# Binding a strand edge and its neighbouring surface on a MaoC family domain

How does a small protein hold on to an exposed β-strand? Backbone hydrogen bonds can align the partners, but water competes for them, and the side chains must still suit a mixture of charged and oily neighbours. That was the problem posed by this site on a MaoC family dehydratase N-terminal domain-containing protein.

Target sequence: MDDPPRPQAPRYPAHPEETVLHPPPYHVEPEKIREFAAAVGETGAACHDEAAARALGHPGLLAPPTFLTVPAARAEDALLRRVGFAPEGLVHREQRIRLHRPVRAGDVLHPVVRLRQARPLAGRRVVTVTTEFWDAEGAPVGILDSTLLLPAGAQPARGHRHDTTAQEELA

Starting minibinder, 81 residues: MVLEIRIRVFRDDDPDDDLKISEKIEDDDDDGDKVRLIVRVKKGGVIVEAEAEIDDDDDVYSAEYIIRHLKQLVVFFARLL

Predicted starting complex, target first:
């Protein structure tokens, strides 16, 4: 007859221990847009042909609407390394992308990446990360939220080549 | 514009090796000029689902463009699993 009460420990840091990084600005290059578009099978001419993009009023190639996953993967990796989470076996369980305006070649994106939560789940760890992207004038470009699943007992980074999600492979 | 895309990966109890794709288009709200687009692919006991909410008169990303992009995206993710 000993049914212990559930632990009431905090699930994750609320605010004082929230890790925030400001990775270097990300320069949106046309070749990366073409690479991402090809990788995801995007055939829209504005993602591949500068003349087509300009005919539609864009100053350079138009990125597909999910392109922010590319710089977000770099920001997420930097954050995970900072907090000591090894990337081996990492799986993206969920991503949510809010795009406030299109991304085009020539844009310079200023990322702000935050660790929102890190909590145990069935012998693993669920980590939530938010990456905000701002332009050079300080206006919002988009926000990407990732829910990551990390294996329990993962070793500190040892120089292993890690299995990447689709976003990391495109980065 | 405001475009929201949500991608989720989860397990299915019926691990079928065949690649399966389904899609659904619905109005997002009754007052709305927004469209909700859902694309789901199932492969080998894993489901990848992509969902978008978009203004139905967006000049840059039409609903038809977004649904095509989501189909390509979920297939891409499913092949990595």
């Amino acid at each position: 007859m000993d049914d212990p009460p559930r632990p009431q420990a905090p699930r994750y840091p609320a605010h004082p221990e929230e890790t925030v990084l400001h990775p270097p600005p990300y320069h949106v290059e046309p070749e990366k847009i073409r690479e991402f578009a090809a990788a995801v099978g995007e055939t829209g001419a504005a993602c591949h042909d500068e003349a087509a993009a300009r005919a539609l009023g864009h100053p350079g190639l138009l990125a597909p609407p999910t392109f922010l996953t590319v710089p977000a993967a770099r920001a997420e990796d930097a954050l995970l390394r900072r907090v000591g989470f090894a990337p081996e076996g990492l799986v993206h369980r969920e991503q949510r992308i809010r795009l406030h305006r299109p991304v085009r070649a020539g844009d310079v994106l200023h990322p702000v990446v935050r660790l929102r939560q890190a909590r145990p789940l069935a012998g693993r760890r669920v980590v939530t990360v938010t990456t905000e992207f701002w332009d050079a004038e300080g206006a919002p470009v988009g926000i990407l939220d990732s829910t990551l699943l990390l294996p329990a007992g993962a070793q500190p980074a040892r120089g292993h080549r890690h299995d990447t999600t689709a976003q990391e492979e495109l980065a | 514009m405001v475009l929201e895309i949500r991608i989720r990966v989860f397990r299915d109890d019926d691990p079928d090796d065949d690649l399966k794709i389904s899609e659904k288009i619905e109005d997002d709200d009754d007052d709305g000029d927004k469209v909700r687009l859902i694309v789901r692919v199932k492969k080998g006991g894993v489901i990848v689902e992509a969902e978008a909410e978009i203004d139905d008169d967006d000049d840059v990303y039409s609903a038809e463009y977004i649904i095509r992009h989501l189909k390509q995206l979920v297939v891409f993710f499913a092949r990595l699993l």

Every structure and every change in binding here came from computation, with nothing measured in the lab.

At the start, the binder's first strand paired with the target's strand from R93 to L99. A binder loop carrying V60 and Y61 lay against target L62 and P102, and a binder helix crossed target E42, P65 and T66. Each variant was compared with the parent, meaning the best design so far, and its swaps were kept only if it came out ahead. Swaps always refer to the binder.

## The helix and the loop before it

The R8->Q/F76->L variant's predicted affinity stayed level with the parent's. On the strand, glutamine leaned against target E94 as arginine had. On the helix, leucine kept target V40 but gave up the ring's contacts with A39 and A166, which apparently counted for little.

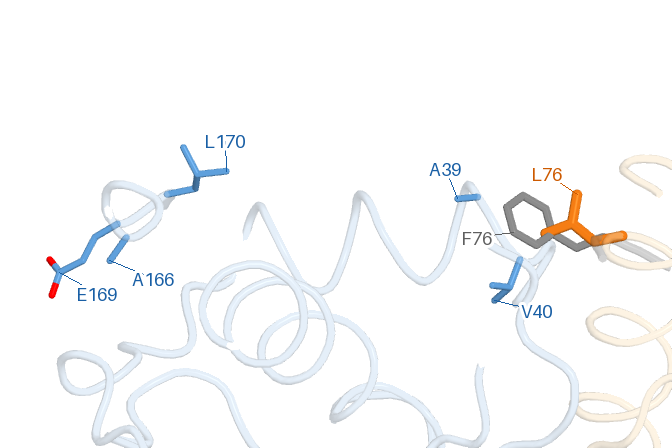
F76->L near target A39, V40 and A166, with the old side chain in gray, the new one in orange and target residues in blue. Here and below, any dashes link polar atoms that lie close in one sampled model; the text follows the consensus of the predictions, so the two can differ.

The Y61->V/L73->T variant was set against the parent, and its predicted binding was far inferior. Y61 had covered target L62, P65 and P102 and hydrogen-bonded to the A63 backbone, while L73 had grazed V40 and T66. The variant could not be placed reliably on the target, so there were no new contacts to read, and neither swap could be singled out.

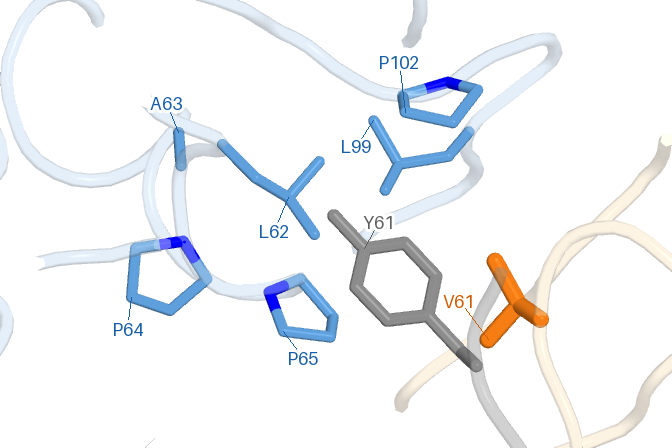
Y61->V beside target L62, A63, P65 and P102.

For the L80->S variant, binding probably persisted unchanged. Near the end of the helix, leucine had touched target A166 and E169, whereas serine found no lasting partner. That peripheral contact seemed dispensable.

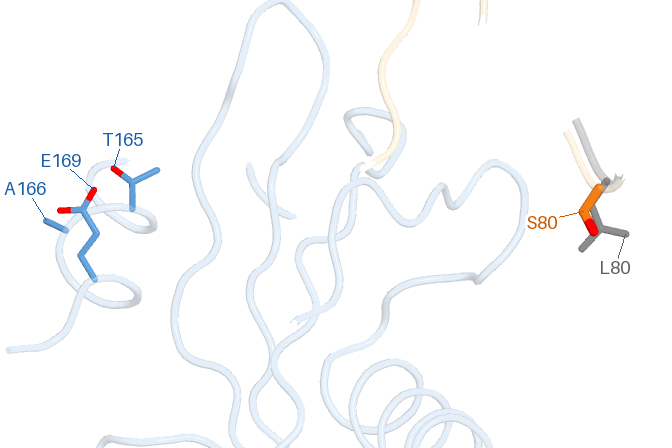
L80->S near target T165, A166 and E169.

## The start of the strand and the middle of the helix

The V2->Y/L3->M variant was predicted to leave the binder better able to bind, and it became the parent. Valine had only brushed target R98 and L99. Tyrosine spread across L99, H100, R101 and P102, largely taking over from binder M1, and its backbone hydrogen-bonded to L99. M3 kept leucine's backbone bond to L99 but lost the side-chain contact. A broad ring covering the end of the target strand was a plausible explanation, although the swaps were never separated.

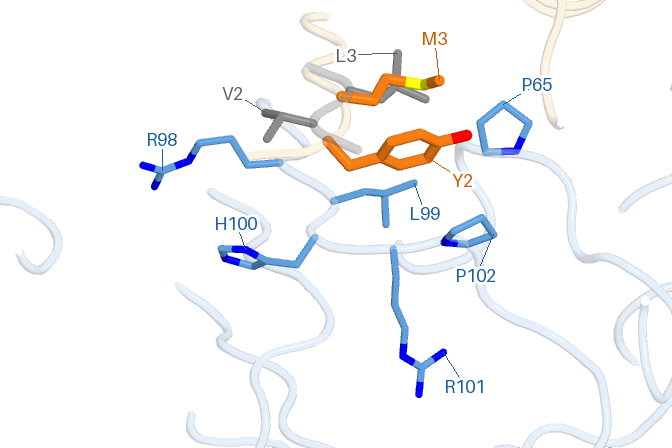
V2->Y/L3->M alongside target R98, L99, H100, R101 and P102.

The E4->D/L73->Y variant's predicted affinity rose above the parent's, so both swaps were carried forward. Aspartate preserved glutamate's salt bridge to target R96 and its contact with R98. On the helix, leucine had rested against target V40 and T66, whereas tyrosine reached F36, kept T66 and hydrogen-bonded to Q95. A ring with a polar tip seemed well suited to this mixed surface, though the credit belonged to the pair.

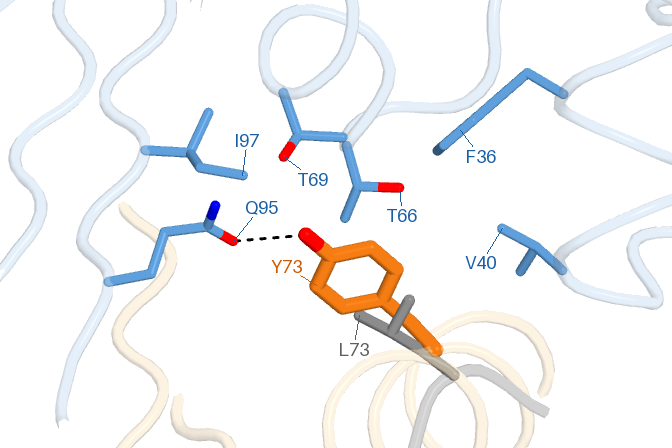
L73->Y among target F36, V40, T66 and Q95.

Set against this new parent, Y73->D was far inferior in predicted binding. Aspartate hydrogen-bonded to target T66 but reached neither F36 nor Q95, and binder H69 lost some packing too. This single swap showed that position 73 mattered, probably because a short, charged group was a poor substitute for a ring against nonpolar surface.

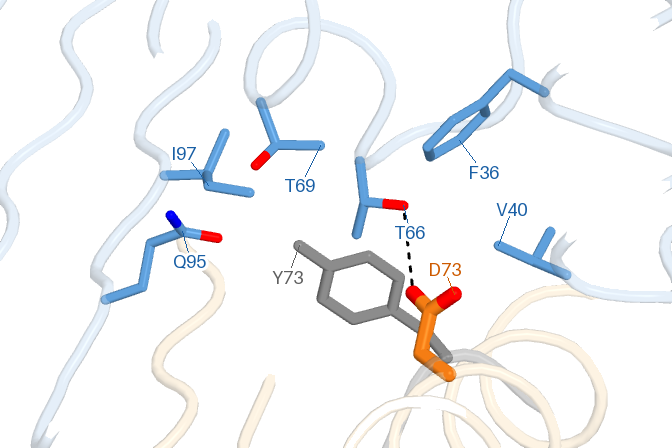
Y73->D among target F36, T66, T69 and Q95.

## The loop and the first helical turn

For the Y61->P variant, predicted binding persisted unchanged. Proline gave up all of tyrosine's steady contacts, and neighbouring V60 let go of target H58, L62 and P102, while binder Y73 gained a hydrogen bond to target T69. Despite its many contacts, Y61 appeared replaceable in this parent.

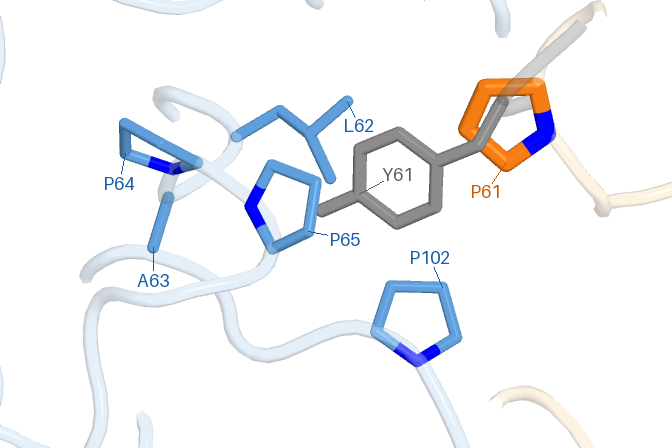
Y61->P beside target L62, A63, P65 and P102.

The Y61->R/Y65->V variant was thought to leave the binder less able to bind. Neither new residue held a steady contact, so Y65's hydrogen bond to target E42 and its cover over P65 vanished along with Y61's interactions. Since proline had been tolerated at 61, suspicion fell on losing Y65, but arginine could have brought its own penalty.

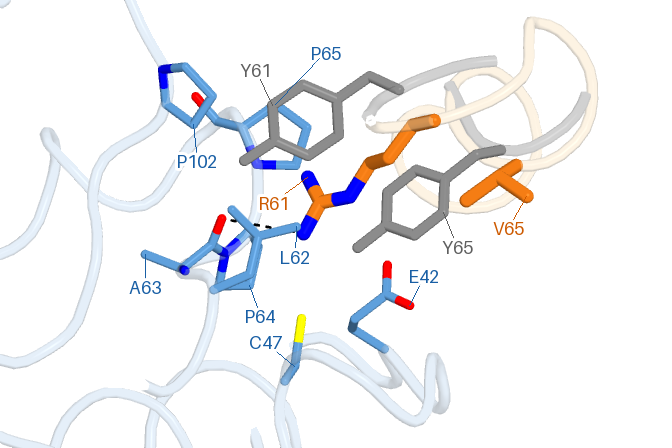
Y61->R/Y65->V near target E42, L62, P65 and P102.

## Along the paired strands and around the rim

The V9->M/F76->M variant's predicted affinity stayed level with the parent's. M9 maintained the backbone bond to target R93 without valine's side-chain contact. M76 held target V40 but lost F36 and A39, again suggesting that a nonaromatic, oily residue sufficed there.

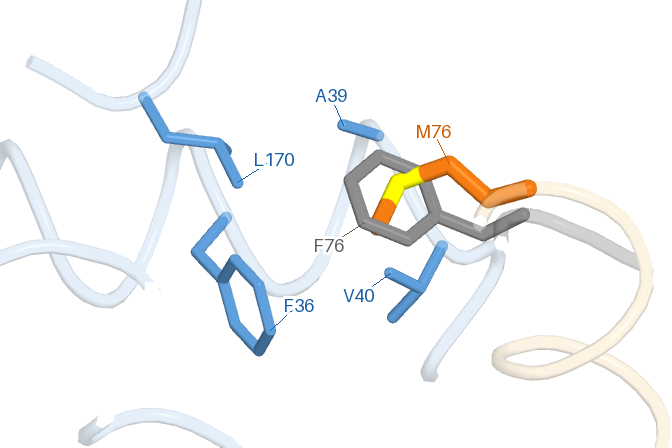
F76->M near target F36, A39 and V40.

The I5->N variant was indistinguishable from the parent in predicted binding. Both residues hydrogen-bonded through the backbone to target I97, and binder M3 and Y73 now touched I97 as well. Strand pairing uses main-chain atoms, which may explain why such a change in polarity was tolerated.

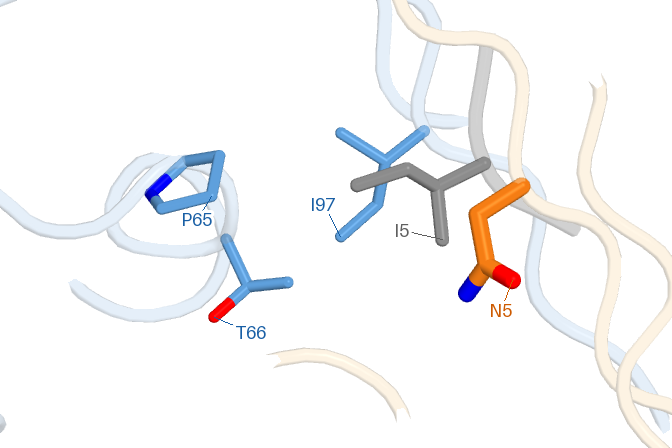
I5->N beside target P65, T66 and I97.

For the R8->M/L81->K variant, binding probably stayed as it was. Methionine lay against target E94 just as arginine had, and the binder's terminal residue only skimmed target V91 and H92 in either form. As with glutamine earlier, position 8 seemed not to need a positive charge.

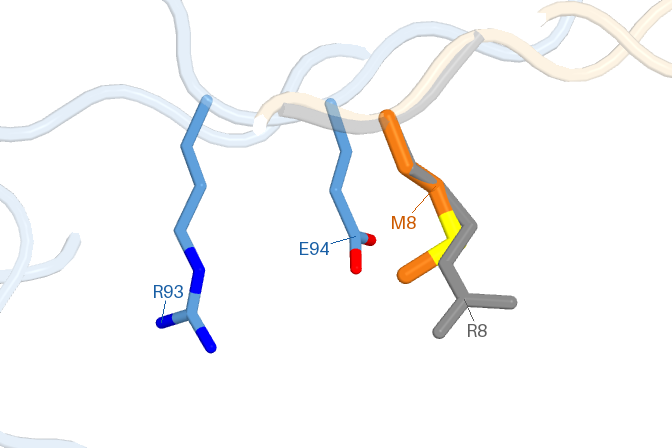
R8->M beside target R93 and E94.

The V60->E/R79->N variant was thought to leave the binder just as able to bind. In the loop, glutamate kept target H58 and L62, added a hydrogen bond to H58 and lost P102. On the helix, asparagine dropped arginine's glancing contact with target A39. The new hydrogen bond brought no evident net benefit, perhaps because water competes well at the rim.

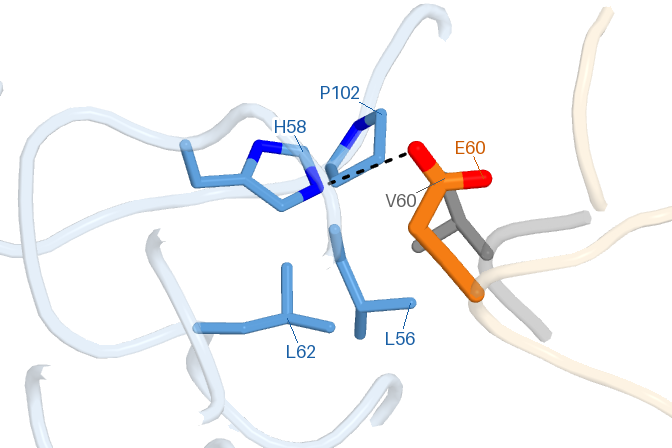
V60->E near target H58, L62 and P102.

## The helix face

The S22->V/F77->L variant's predicted affinity sank below the parent's. Position 22, on the binder's second strand, had no steady target contact before or after. F77 had rested against target H92 and Q95, and leucine held neither; binder Y73 also lost F36 and its bond to Q95. The missing ring was the likelier cause, although an effect of V22 on the fold could not be excluded.

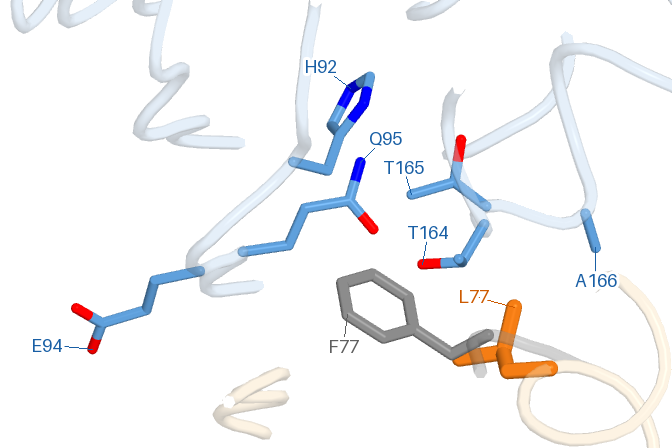
F77->L near target H92, E94 and Q95.

The M1->L/F77->Y variant was compared with the parent, and its predicted binding was indistinguishable. L1 retained target R98 and H100 but lost L99. Y77 preserved the contacts with target H92 and Q95 and added a hydrogen bond to the E94 backbone. That fitted the idea that the ring was the useful part and the hydroxyl optional.

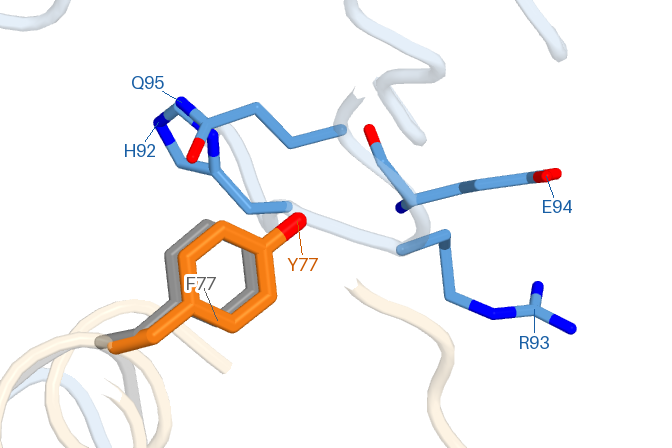
F77->Y beside target H92, E94 and Q95.

For the Y61->D/H69->F variant, predicted binding deteriorated sharply. Aspartate made none of Y61's contacts. On the helix, phenylalanine still covered target P64, P65 and T66, but could not reproduce histidine's hydrogen bonds to E42 and T66. Leaving those polar groups without their partner may have been costly, though the new charge at 61 could also have contributed.

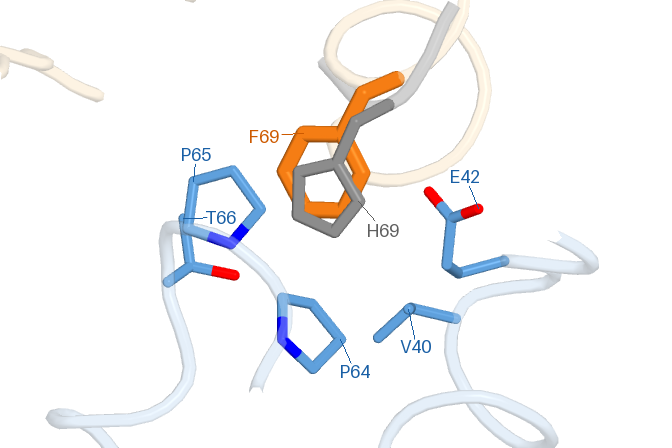
H69->F among target E42, P64, P65 and T66.

## The outer face of the strand

The D4->N variant was predicted to leave the binder better able to bind, and it became the parent. The salt bridge to target R96 became a neutral hydrogen bond, the R98 contact remained, and binder Y73 gained a hydrogen bond to target T69. The contacts did not clearly explain the gain, since that Y73 bond had also appeared in variants that merely tied.

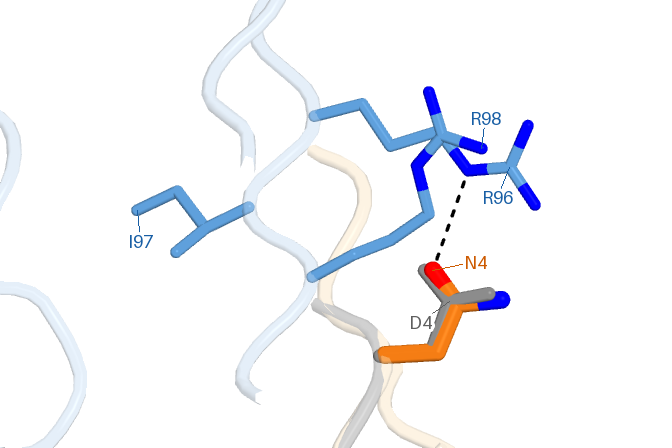
D4->N beside target R96, I97 and R98.

The M1->F/R6->W variant's predicted affinity fell below the parent's. F1 kept target R98 and H100 and traded L99 for I143. W6 lay against target E94 and R96 and hydrogen-bonded to E94, but arginine's salt bridge to E94 was gone. The extra aromatic surface may not have repaid that loss, though neither swap was tested alone.

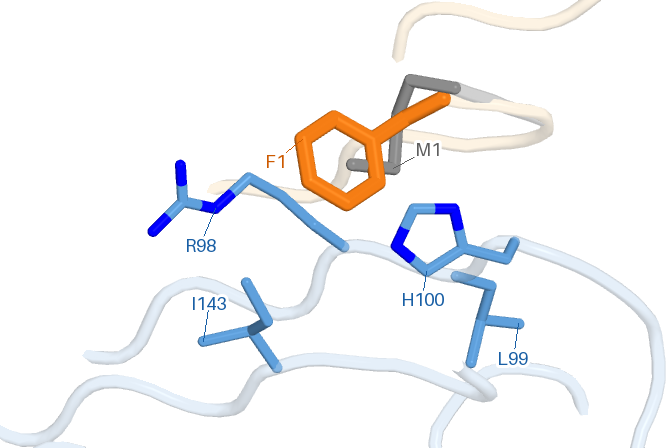
M1->F near target R98, L99, H100 and I143.

## What this target wants

The best design overall was the D4->N variant, which differed from the start by V2->Y/L3->M/E4->N/L73->Y. Its interface was modelled with confidence, and its predicted binding was far better than the starting design's.

Final sequence: MYMNIRIRVFRDDDPDDDLKISEKIEDDDDDGDKVRLIVRVKKGGVIVEAEAEIDDDDDVYSAEYIIRHLKQYVVFFARLL

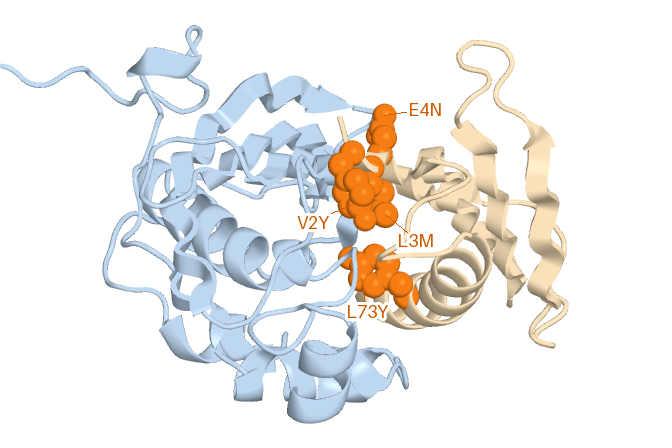
The final complex, with the target in pale blue, the binder in pale orange and the side chains that differ from the start as orange spheres.

The predictions favored a binder strand paired with target R93 to L99 through the backbone of positions 2, 3, 5, 7 and 9. They favored tyrosine at 2, introduced together with methionine at 3, to cover target L99 to P102, and asparagine over aspartate at 4, facing R96.

On the helix, the clearest preference was at 73, for a tyrosine spanning target F36, T66 and Q95. Paired swaps pointed more tentatively to an aromatic ring at 77 against target H92 and Q95, and to polar partners for target E42 in Y65 and H69. On similar evidence, R6 on the strand was worth keeping opposite target E94.

Binder positions 5, 8, 9, 60, 76 and 79 to 81 tolerated the swaps tried, while 61 accepted proline but was otherwise changed only in pairs that lost ground. Above all, the predictions argued against aspartate at 73, and they cautioned against shrinking the rings at 65 and 77 or trading the polar side chains at 6 and 69 for oily bulk.